# Tuning a minibinder against an FtsZ C-terminal domain protein

Our target is the cell division protein FtsZ C-terminal domain-containing protein from Prevotellaceae.

Target sequence: MKTERVNSLLAEIVSSQGFINIDQNDVDSFKANVGDIDAEKVSGKIEEIGVMLDNAISSIIERNDSKQVKGLLFVIRLPQDNCFMENINNIHEVIDKLGEELECKWGISTMDNLQNDQFELIVVIGF

Starting binder: MERRVFRFPVDPSWSKEEIEEFVEKYRKLVRRRLRSYRVKVLRMYAENGEVVVEVEGDEKDLERAYKAAEQLINFASMKKENR

Structure prediction before any mutation:
């Protein structure tokens, strides 16, 4: 069910550890400032993070009747040996498309079992 | 409502110009991140080998905002060539 999936993904975000962490306080604050919440997990090649973040956001918005986005929360999971800001430099462009005043929290964590050119992304949108 | 100055040392090998470029590149991202903690960025600049962020917010929010800014600046300052 959607609610169980979203709650599971939010719990996974909080359990993700790395250089920029999202804790339960961050999730609780996010939930308090939005109405409906939907989420998606995607994976792929690091060079495609920006495109895949943009696509995930668009997909979530579309299946929620194109409602106005009130909040964005995401974590990018990267290989321990390839976790650098240079790999994700274009995320700010994607965030800016939603509005420069959009409240956004995001994190960067590492995963032991990723191939060096792979990433995993969990994206949460509040309406 | 309280004003405070956050200071974040960066790689001591960076020139003043490199720190200034870093500040220009990440000022918007830092401002957006701290806003999510209800903390306003007044100014962000390079000084004495540090990234300086002047902020305004409630005392209860400033501790979390400091940690949030620290995480972002530390991660953004890492380079592949230097690891």
């Amino acid at each position: 069910m959607k609610t169980e999936r979203v709650n599971s993904l939010l719990a996974e975000i909080v359990s993700s550890q790395g250089f920029i962490n999202i804790d339960q306080n961050d999730v609780d604050s996010f939930k308090a400032n939005v109405g409906d919440i939907d989420a998606e997990k995607v994976s792929g090649k690091i060079e495609e993070i920006g495109v895949m973040l943009d696509n995930a956001i668009s997909s979530i918005i579309e299946r929620n009747d194109s409602k106005q986005v009130k909040g964005l929360l995401f974590v990018i999971r990267l290989p321990q040996d390839n976790c650098f800001m240079e790999n994700i430099n274009n995320i700010h462009e994607v965030i800016d498309k939603l509005g420069e005043e959009l409240e956004c929290k995001w994190g960067i964590s590492t995963m032991d079992n990723l191939q060096n050119d792979q990433f995993e992304l969990i994206v949460v949108i509040g309406f | 409502m309280e004003r405070r100055v956050f200071r974040f040392p960066v790689d001591p090998s960076w020139s003043k110009e490199e720190i200034e470029e870093f500040v220009e590149k990440y000022r918007k991202l830092v401002r957006r991140r701290l806003r999510s903690y209800r903390v306003k960025v007044l100014r962000m600049y390079a000084e004495n080998g540090e990234v300086v962020v002047e902020v305004e917010g409630d005392e209860k929010d400033l501790e979390r905002a400091y940690k949030a800014a620290e995480q972002l600046i530390n991660f953004a300052s890492m380079k592949k060539e230097n690891r």

Every structure and binding effect we discuss is computed rather than measured.

## Round 1: R64M/F75L

We begin with R64M/F75L, on the binder's second helix. Arg64 forms salt bridges with target Asp23 and Asp26, while Phe75 nestles among target Phe19, Ile20, Cys83, Phe84, Met85 and Ile108.

For this variant, the predicted strength of binding shrinks sharply. Met64 finds no lasting partner, and Leu75 reaches only target Phe19 and Met85. Leucine probably underfills this hydrophobic pocket, although we cannot separate the mutations.

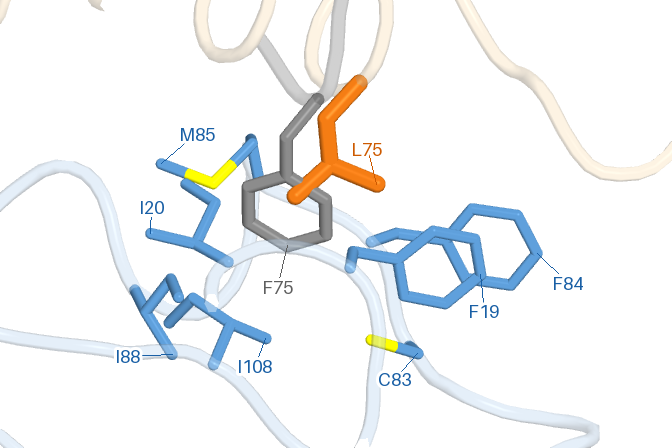
F75L among target Phe19, Ile20, Phe84 and Met85, with the old side chain gray, the new one orange and target residues blue. Each close-up shows one of several predicted models, with close polar atoms joined by dashes; a bond that most other predictions lack is treated as absent in the text.

## Round 2: R33K/A76K/R83L

In the parent, our best design so far, Arg33 on the first helix hydrogen-bonds to the backbone of target Trp106. Binder Ala76 grazes target Met85, and the binder's last residue, Arg83, rests against target Phe84.

The variant is predicted to bind far less tightly than the parent. No reliable bound arrangement emerges, so contacts cannot tell us why.

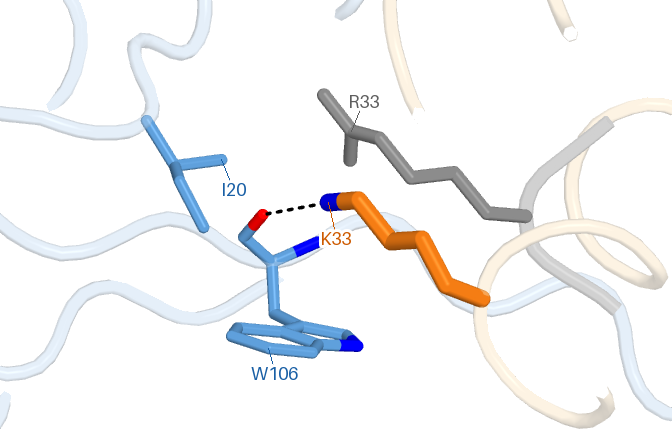
R33K beside target Ile20 and Trp106.

## Round 3: R35L/R64F

Here arginines give way to hydrophobic residues. Binder Arg35, on the first helix, pairs with target Glu101 and bonds to the backbone of target Glu100 and Leu102. Binder Arg64 holds the target's aspartates.

Placed in the parent, R35L/R64F shifts predicted binding unfavorably. Leu35 only brushes target Glu101, and Phe64 makes no lasting contact. The acidic target loop may prefer a positive neighbor at binder position 35.

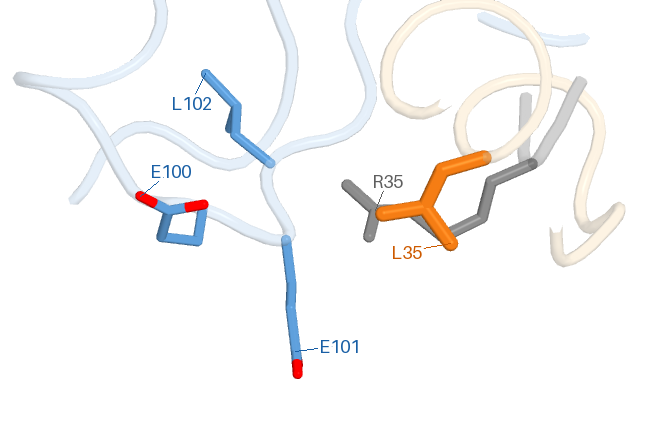
R35L beside target Glu100, Glu101 and Leu102.

## Round 4: R33V/F75Y/K80I

Now we change the binder's backbone-bonding Arg33, its pocket residue Phe75, and Lys80, which lies in the tail against target Phe84.

Looking at this trio, the computed verdict is unfavorable. Val33 loses the bond to target Trp106, while Ile80 touches target Phe84 and Glu86. Tyr75 stays in the pocket and bonds to the backbone of target Cys83. Burying a hydroxyl may cost more than that bond repays, though the other mutations could contribute.

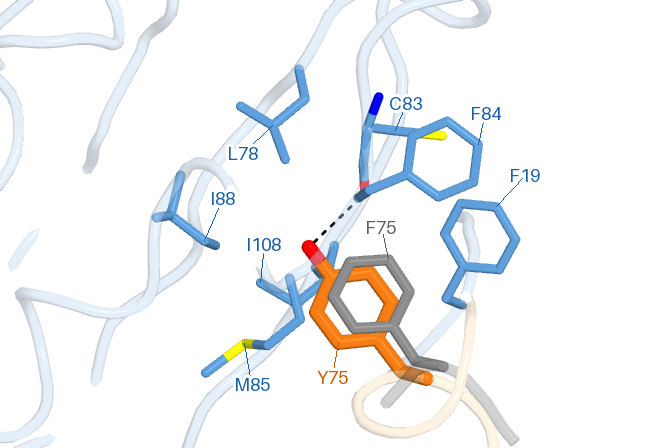
F75Y among target Phe19, Cys83, Met85 and Ile88.

## Round 5: S36A/Q71E

Binder Ser36, on the first helix, lies against target Glu103 and Lys105. Binder Gln71, on the second, touches target Ile20 and bonds to the backbone of target Asn21.

For S36A/Q71E, the predicted strength of binding grows, and we carry both mutations forward. Ala36 keeps target Lys105, Glu71 keeps target Ile20, and binder Tyr37 settles against target Asp26. Yet binder Arg35 loses its salt bridge, so the contacts don't readily explain the gain.

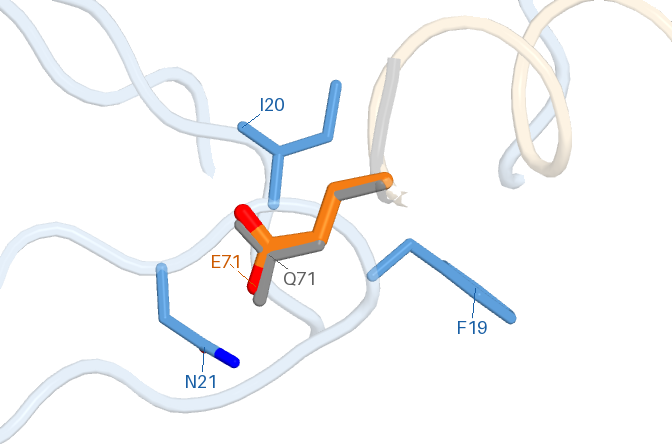
Q71E beside target Phe19, Ile20 and Asn21.

## Round 6: F75I/M78Y

Binder Phe75 fills the pocket, and Met78, just past the second helix, covers target Phe19 and Phe84.

With F75I/M78Y, the complex is expected to hold far less tightly than the parent's. We get no trustworthy placement to inspect. Perhaps isoleucine, short and branched near the backbone, is a poor substitute for a flat ring.

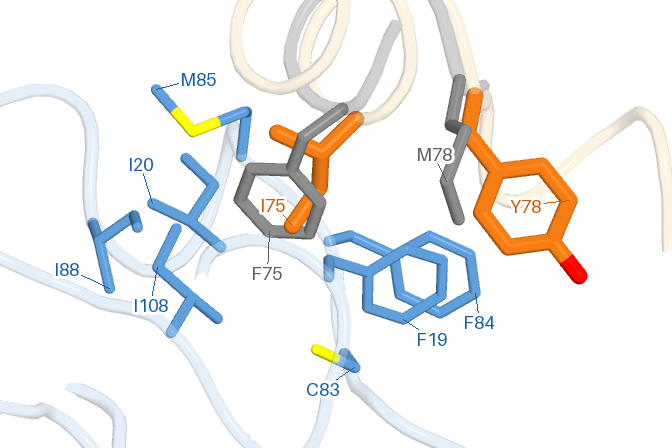
F75I/M78Y near target Phe19, Ile20, Phe84 and Met85.

## Round 7: E17K/R31K/S77A

Next come binder Glu17 and Arg31 on the first helix and Ser77 on the second, none in steady contact with the target.

Placed in the parent, these mutations leave predicted binding about where it was. The replacements also stay clear of the target, which probably explains it. We keep the parent.

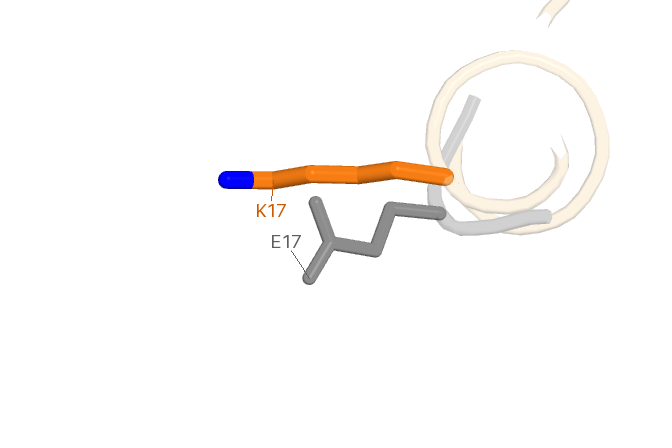
E17K, with no target residue close enough to draw.

## Round 8: R35H/E71I

In this parent, Arg35 bonds to the backbone of target Glu100, and Glu71 leans on target Ile20.

For R35H/E71I, the computed verdict is strongly unfavorable. His35 only skims the acidic loop, and Ile71 scarcely reaches target Phe19 and Ile20. Binder Arg33 and Tyr37 also lose their hydrogen bonds, suggesting that the disturbance spreads across the interface.

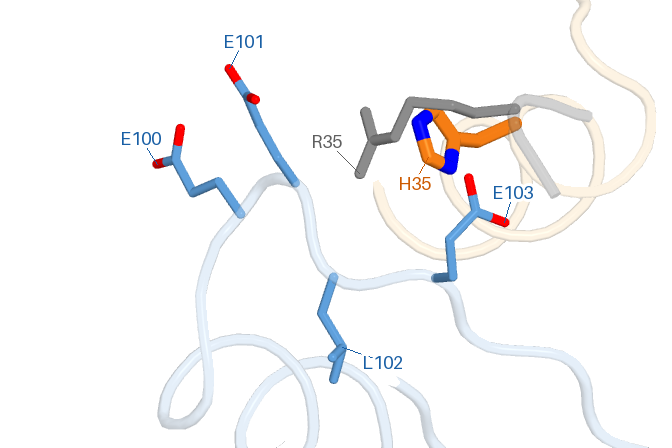
R35H beside target Glu100, Glu101, Leu102 and Glu103.

## Round 9: R35K/K80H

What about lysine for binder Arg35, the partner of target Glu100, together with histidine for binder Lys80, which touches target Phe84?

The predicted strength of binding persists, and the parent stays. His80 touches target Phe84 and Glu86. Lys35 loses the backbone bond and merely brushes target Glu100 and Glu101, so positive charge may matter more here than a particular hydrogen bond.

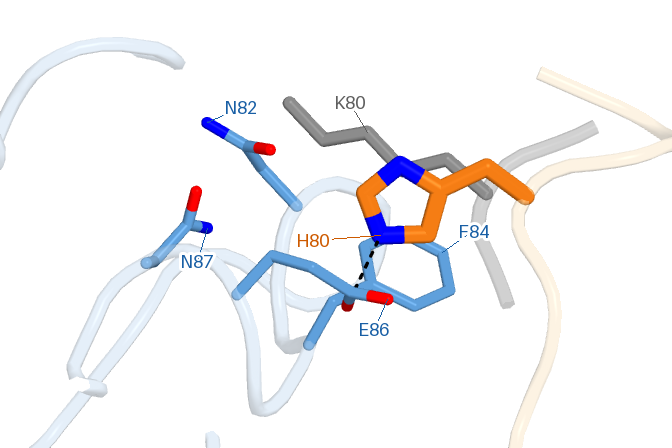
K80H near target Asn82, Phe84 and Glu86.

## Round 10: L29Y/F75M

Both of these binder positions make hydrophobic contacts: Leu29, on the first helix, with target Trp106, and Phe75 with the pocket.

The modelled complex binds far less tightly than the parent's. Tyr29 meets target His92 instead, and binder Tyr26 and Arg32 lose target Met85 and Glu100, respectively. Notice that Met75 touches the same residues as phenylalanine. A flexible chain may reach those walls without filling the space as well, though Tyr29 could share the blame.

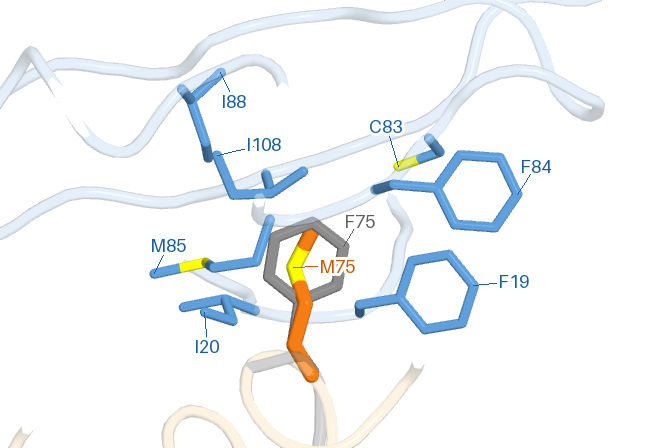
F75M among target Phe19, Ile20, Met85 and Ile108.

## Round 11: R64Q/F75M

Methionine again replaces the binder's pocket residue Phe75, now with glutamine replacing Arg64, the partner of target Asp23 and Asp26.

In the parent, this pair shifts predicted binding very unfavorably. Gln64 has no stable contact, and Met75 keeps its pocket neighbors, but binder Met78 loses target Phe84. Seeing F75M in both setbacks strengthens our suspicion that the ring matters.

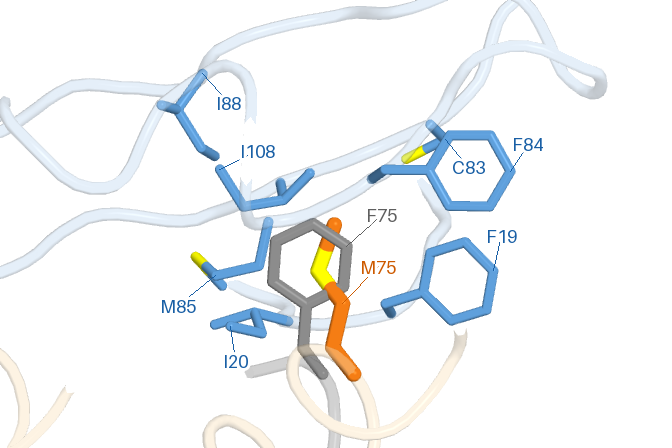
F75M beside target Phe19, Cys83, Phe84 and Met85.

## Round 12: L72M/K80L

Binder Leu72, on the second helix, sits against target Trp106, and binder Lys80 against target Phe84.

Looking at L72M/K80L, the predicted verdict is unfavorable. Both replacements keep those partners, but binder Leu29 moves from target Trp106 to His92, and binder Arg32 releases target Glu100. A changed fit around the tryptophan may be unsettling the first helix.

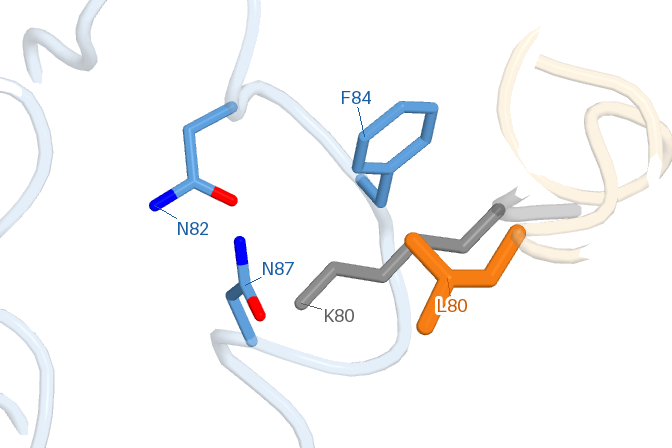
K80L near target Asn82, Phe84 and Asn87.

## Round 13: R64V/M78L

We return to binder Arg64, bridging to target Asp23 and Asp26, and binder Met78, covering target Phe19 and Phe84.

For R64V/M78L, computed binding strength holds roughly steady, and we retain the parent. Leu78 keeps methionine's partners, while Val64 gives up the salt bridges. Those bridges therefore look dispensable, which points toward the accompanying mutations in rounds 1, 3 and 11.

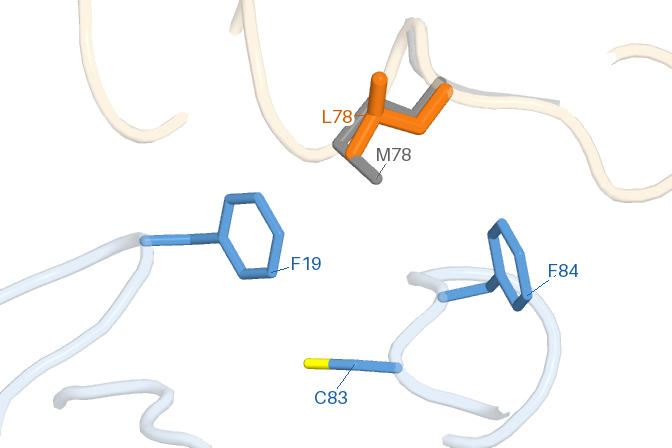
M78L beside target Phe19, Cys83 and Phe84.

## Round 14: R35K/F75I/A76F

On the binder, Arg35 bonds to target Glu100, Phe75 occupies the pocket, and neighboring Ala76 lightly touches target Met85.

This variant is predicted to bind much less tightly than the parent, with no dependable bound structure. Since R35K is tolerated in round 9, we suspect the lost ring at binder position 75, the added bulk at 76, or both.

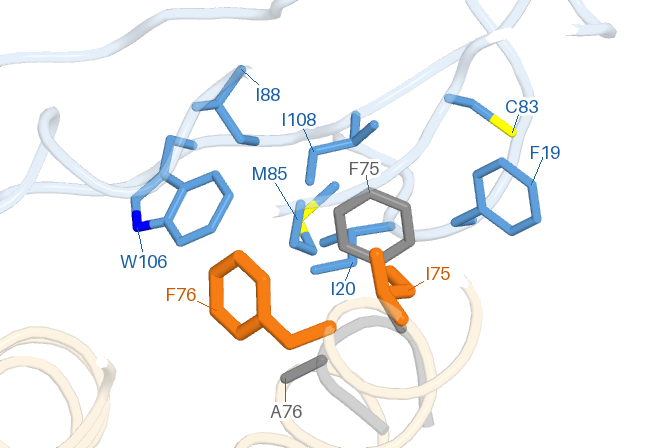
F75I/A76F near target Phe19, Met85, Trp106 and Ile108.

## Round 15: R33A/F75H

Here we trim binder Arg33, which bonds to the backbone of target Trp106, and give the pocket histidine in place of Phe75.

Together they shift modelled binding very unfavorably. Ala33 still touches the tryptophan, but His75 retains only target Phe19 and Met85, and binder Tyr37 loses target Asp26 and Lys105. A smaller, more polar ring seems ill suited to this greasy pocket.

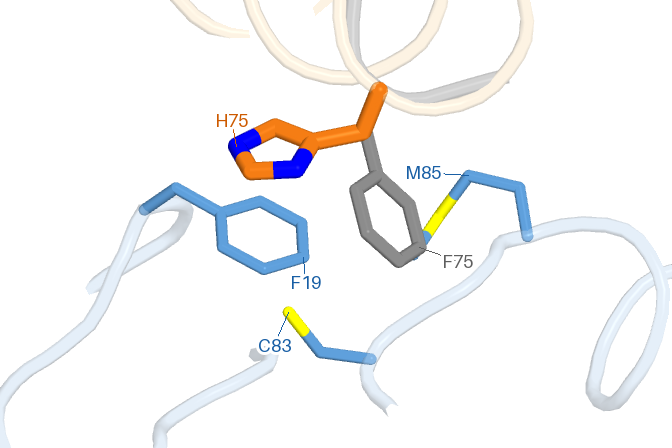
F75H near target Phe19, Cys83 and Met85, with the old binder laid onto the new pose.

## Round 16: K28D/Y37R

On the binder's first helix, Lys28 forms salt bridges with target Asp96 and Glu100. Tyr37 hydrogen-bonds to target Asp26 and touches target Lys105.

For K28D/Y37R, the computed verdict is unfavorable. Arg37 gains a salt bridge to target Asp26, but Asp28 has no steady partner. Placing a negative charge near the target's acids is the likelier cost.

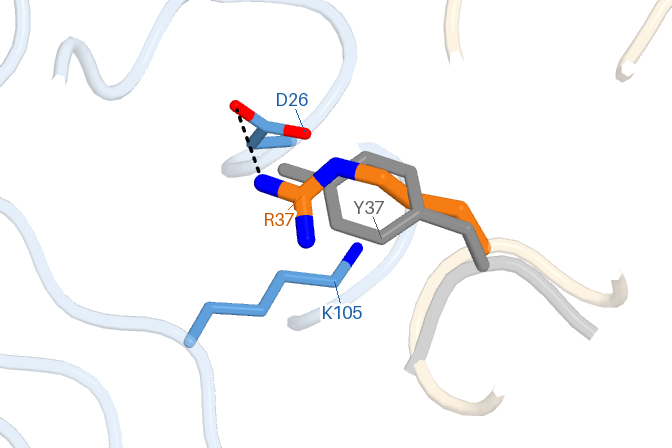
Y37R beside target Asp26 and Lys105.

## Round 17: R32W/A36R/R64K

Binder Arg32 lies against target Ile95, pairs with target Asp96 and Glu100, and bonds to the acidic loop's backbone. Binder Ala36 touches target Lys105, and binder Arg64 pairs with target Asp23 and Asp26.

The predicted strength of binding falls steeply, leaving no credible arrangement to examine. Tryptophan cannot reproduce arginine's salt bridges, and Arg36 might repel target Lys105, but both explanations are inferences.

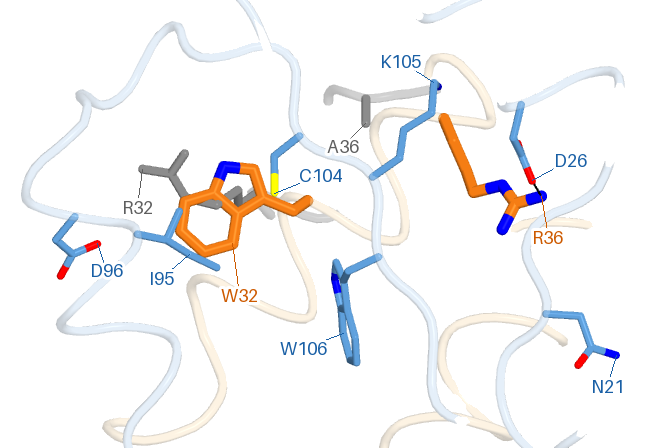
R32W/A36R near target Ile95, Asp96, Lys105 and Trp106.

## Round 18: V5T/R33H/Y37R

Binder Val5, on the first strand, has no lasting target contact. Binder Arg33 bonds to the backbone of target Trp106, and Tyr37 meets target Asp26 and Lys105.

The modelled complex binds more tightly than the parent's, so we keep these mutations. Thr5 stays uninvolved, His33 grazes target Ile20 and Trp106, and Arg37 pairs with target Asp26. Binder Arg35 regains its bridge to target Glu101, while binder Arg32 loses backbone bonds to that loop. The new charge pairs may supply the gain, though no mutation is tested alone.

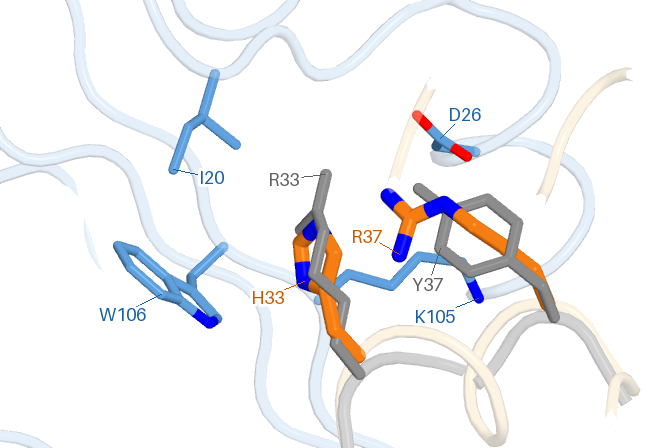
Y37R/R33H beside target Ile20, Asp26, Lys105 and Trp106.

## What this target wants

Our best design carries V5T/R33H/S36A/Y37R/Q71E and is predicted to bind far better than the start, with a confidently modelled interface.

Final binder: MERRTFRFPVDPSWSKEEIEEFVEKYRKLVRRHLRARRVKVLRMYAENGEVVVEVEGDEKDLERAYKAAEELINFASMKKENR

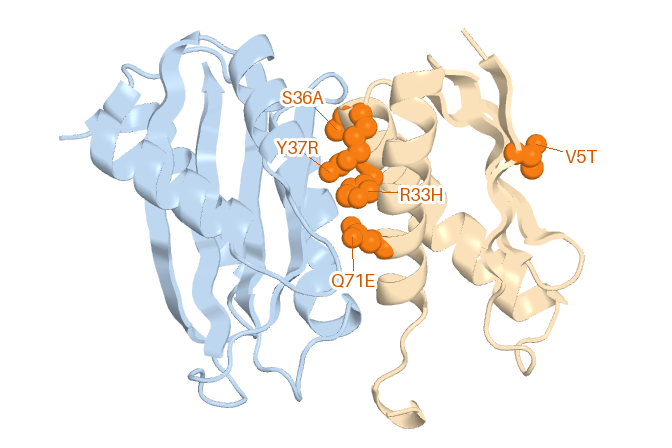
The final complex, with the target pale blue, the binder pale orange and side chains that differ from the start as orange spheres.

So what do the predictions favor? First, phenylalanine at binder position 75, in the pocket around target Phe19, Ile20 and Met85. Every variant replacing it fares worse, although always alongside other mutations. Around it, they favor keeping binder Leu29 and Leu72 against target Trp106, a small residue at 76, and methionine or leucine at 78.

Second, they favor positive charge facing the target's acids: binder Lys28 and Arg32 at target Asp96, arginine or lysine at binder position 35 near target Glu101, and binder Arg37 at target Asp26. Binder Ala36 and Glu71 are favored as a pair, while the salt bridges of binder Arg64 and the backbone bond of binder Arg33 appear replaceable.

Finally, the predictions steer us away from smaller, floppier or more polar residues at binder position 75, an acid at 28, loss of charge at 32 or 35, and bulky residues at 36 or 76.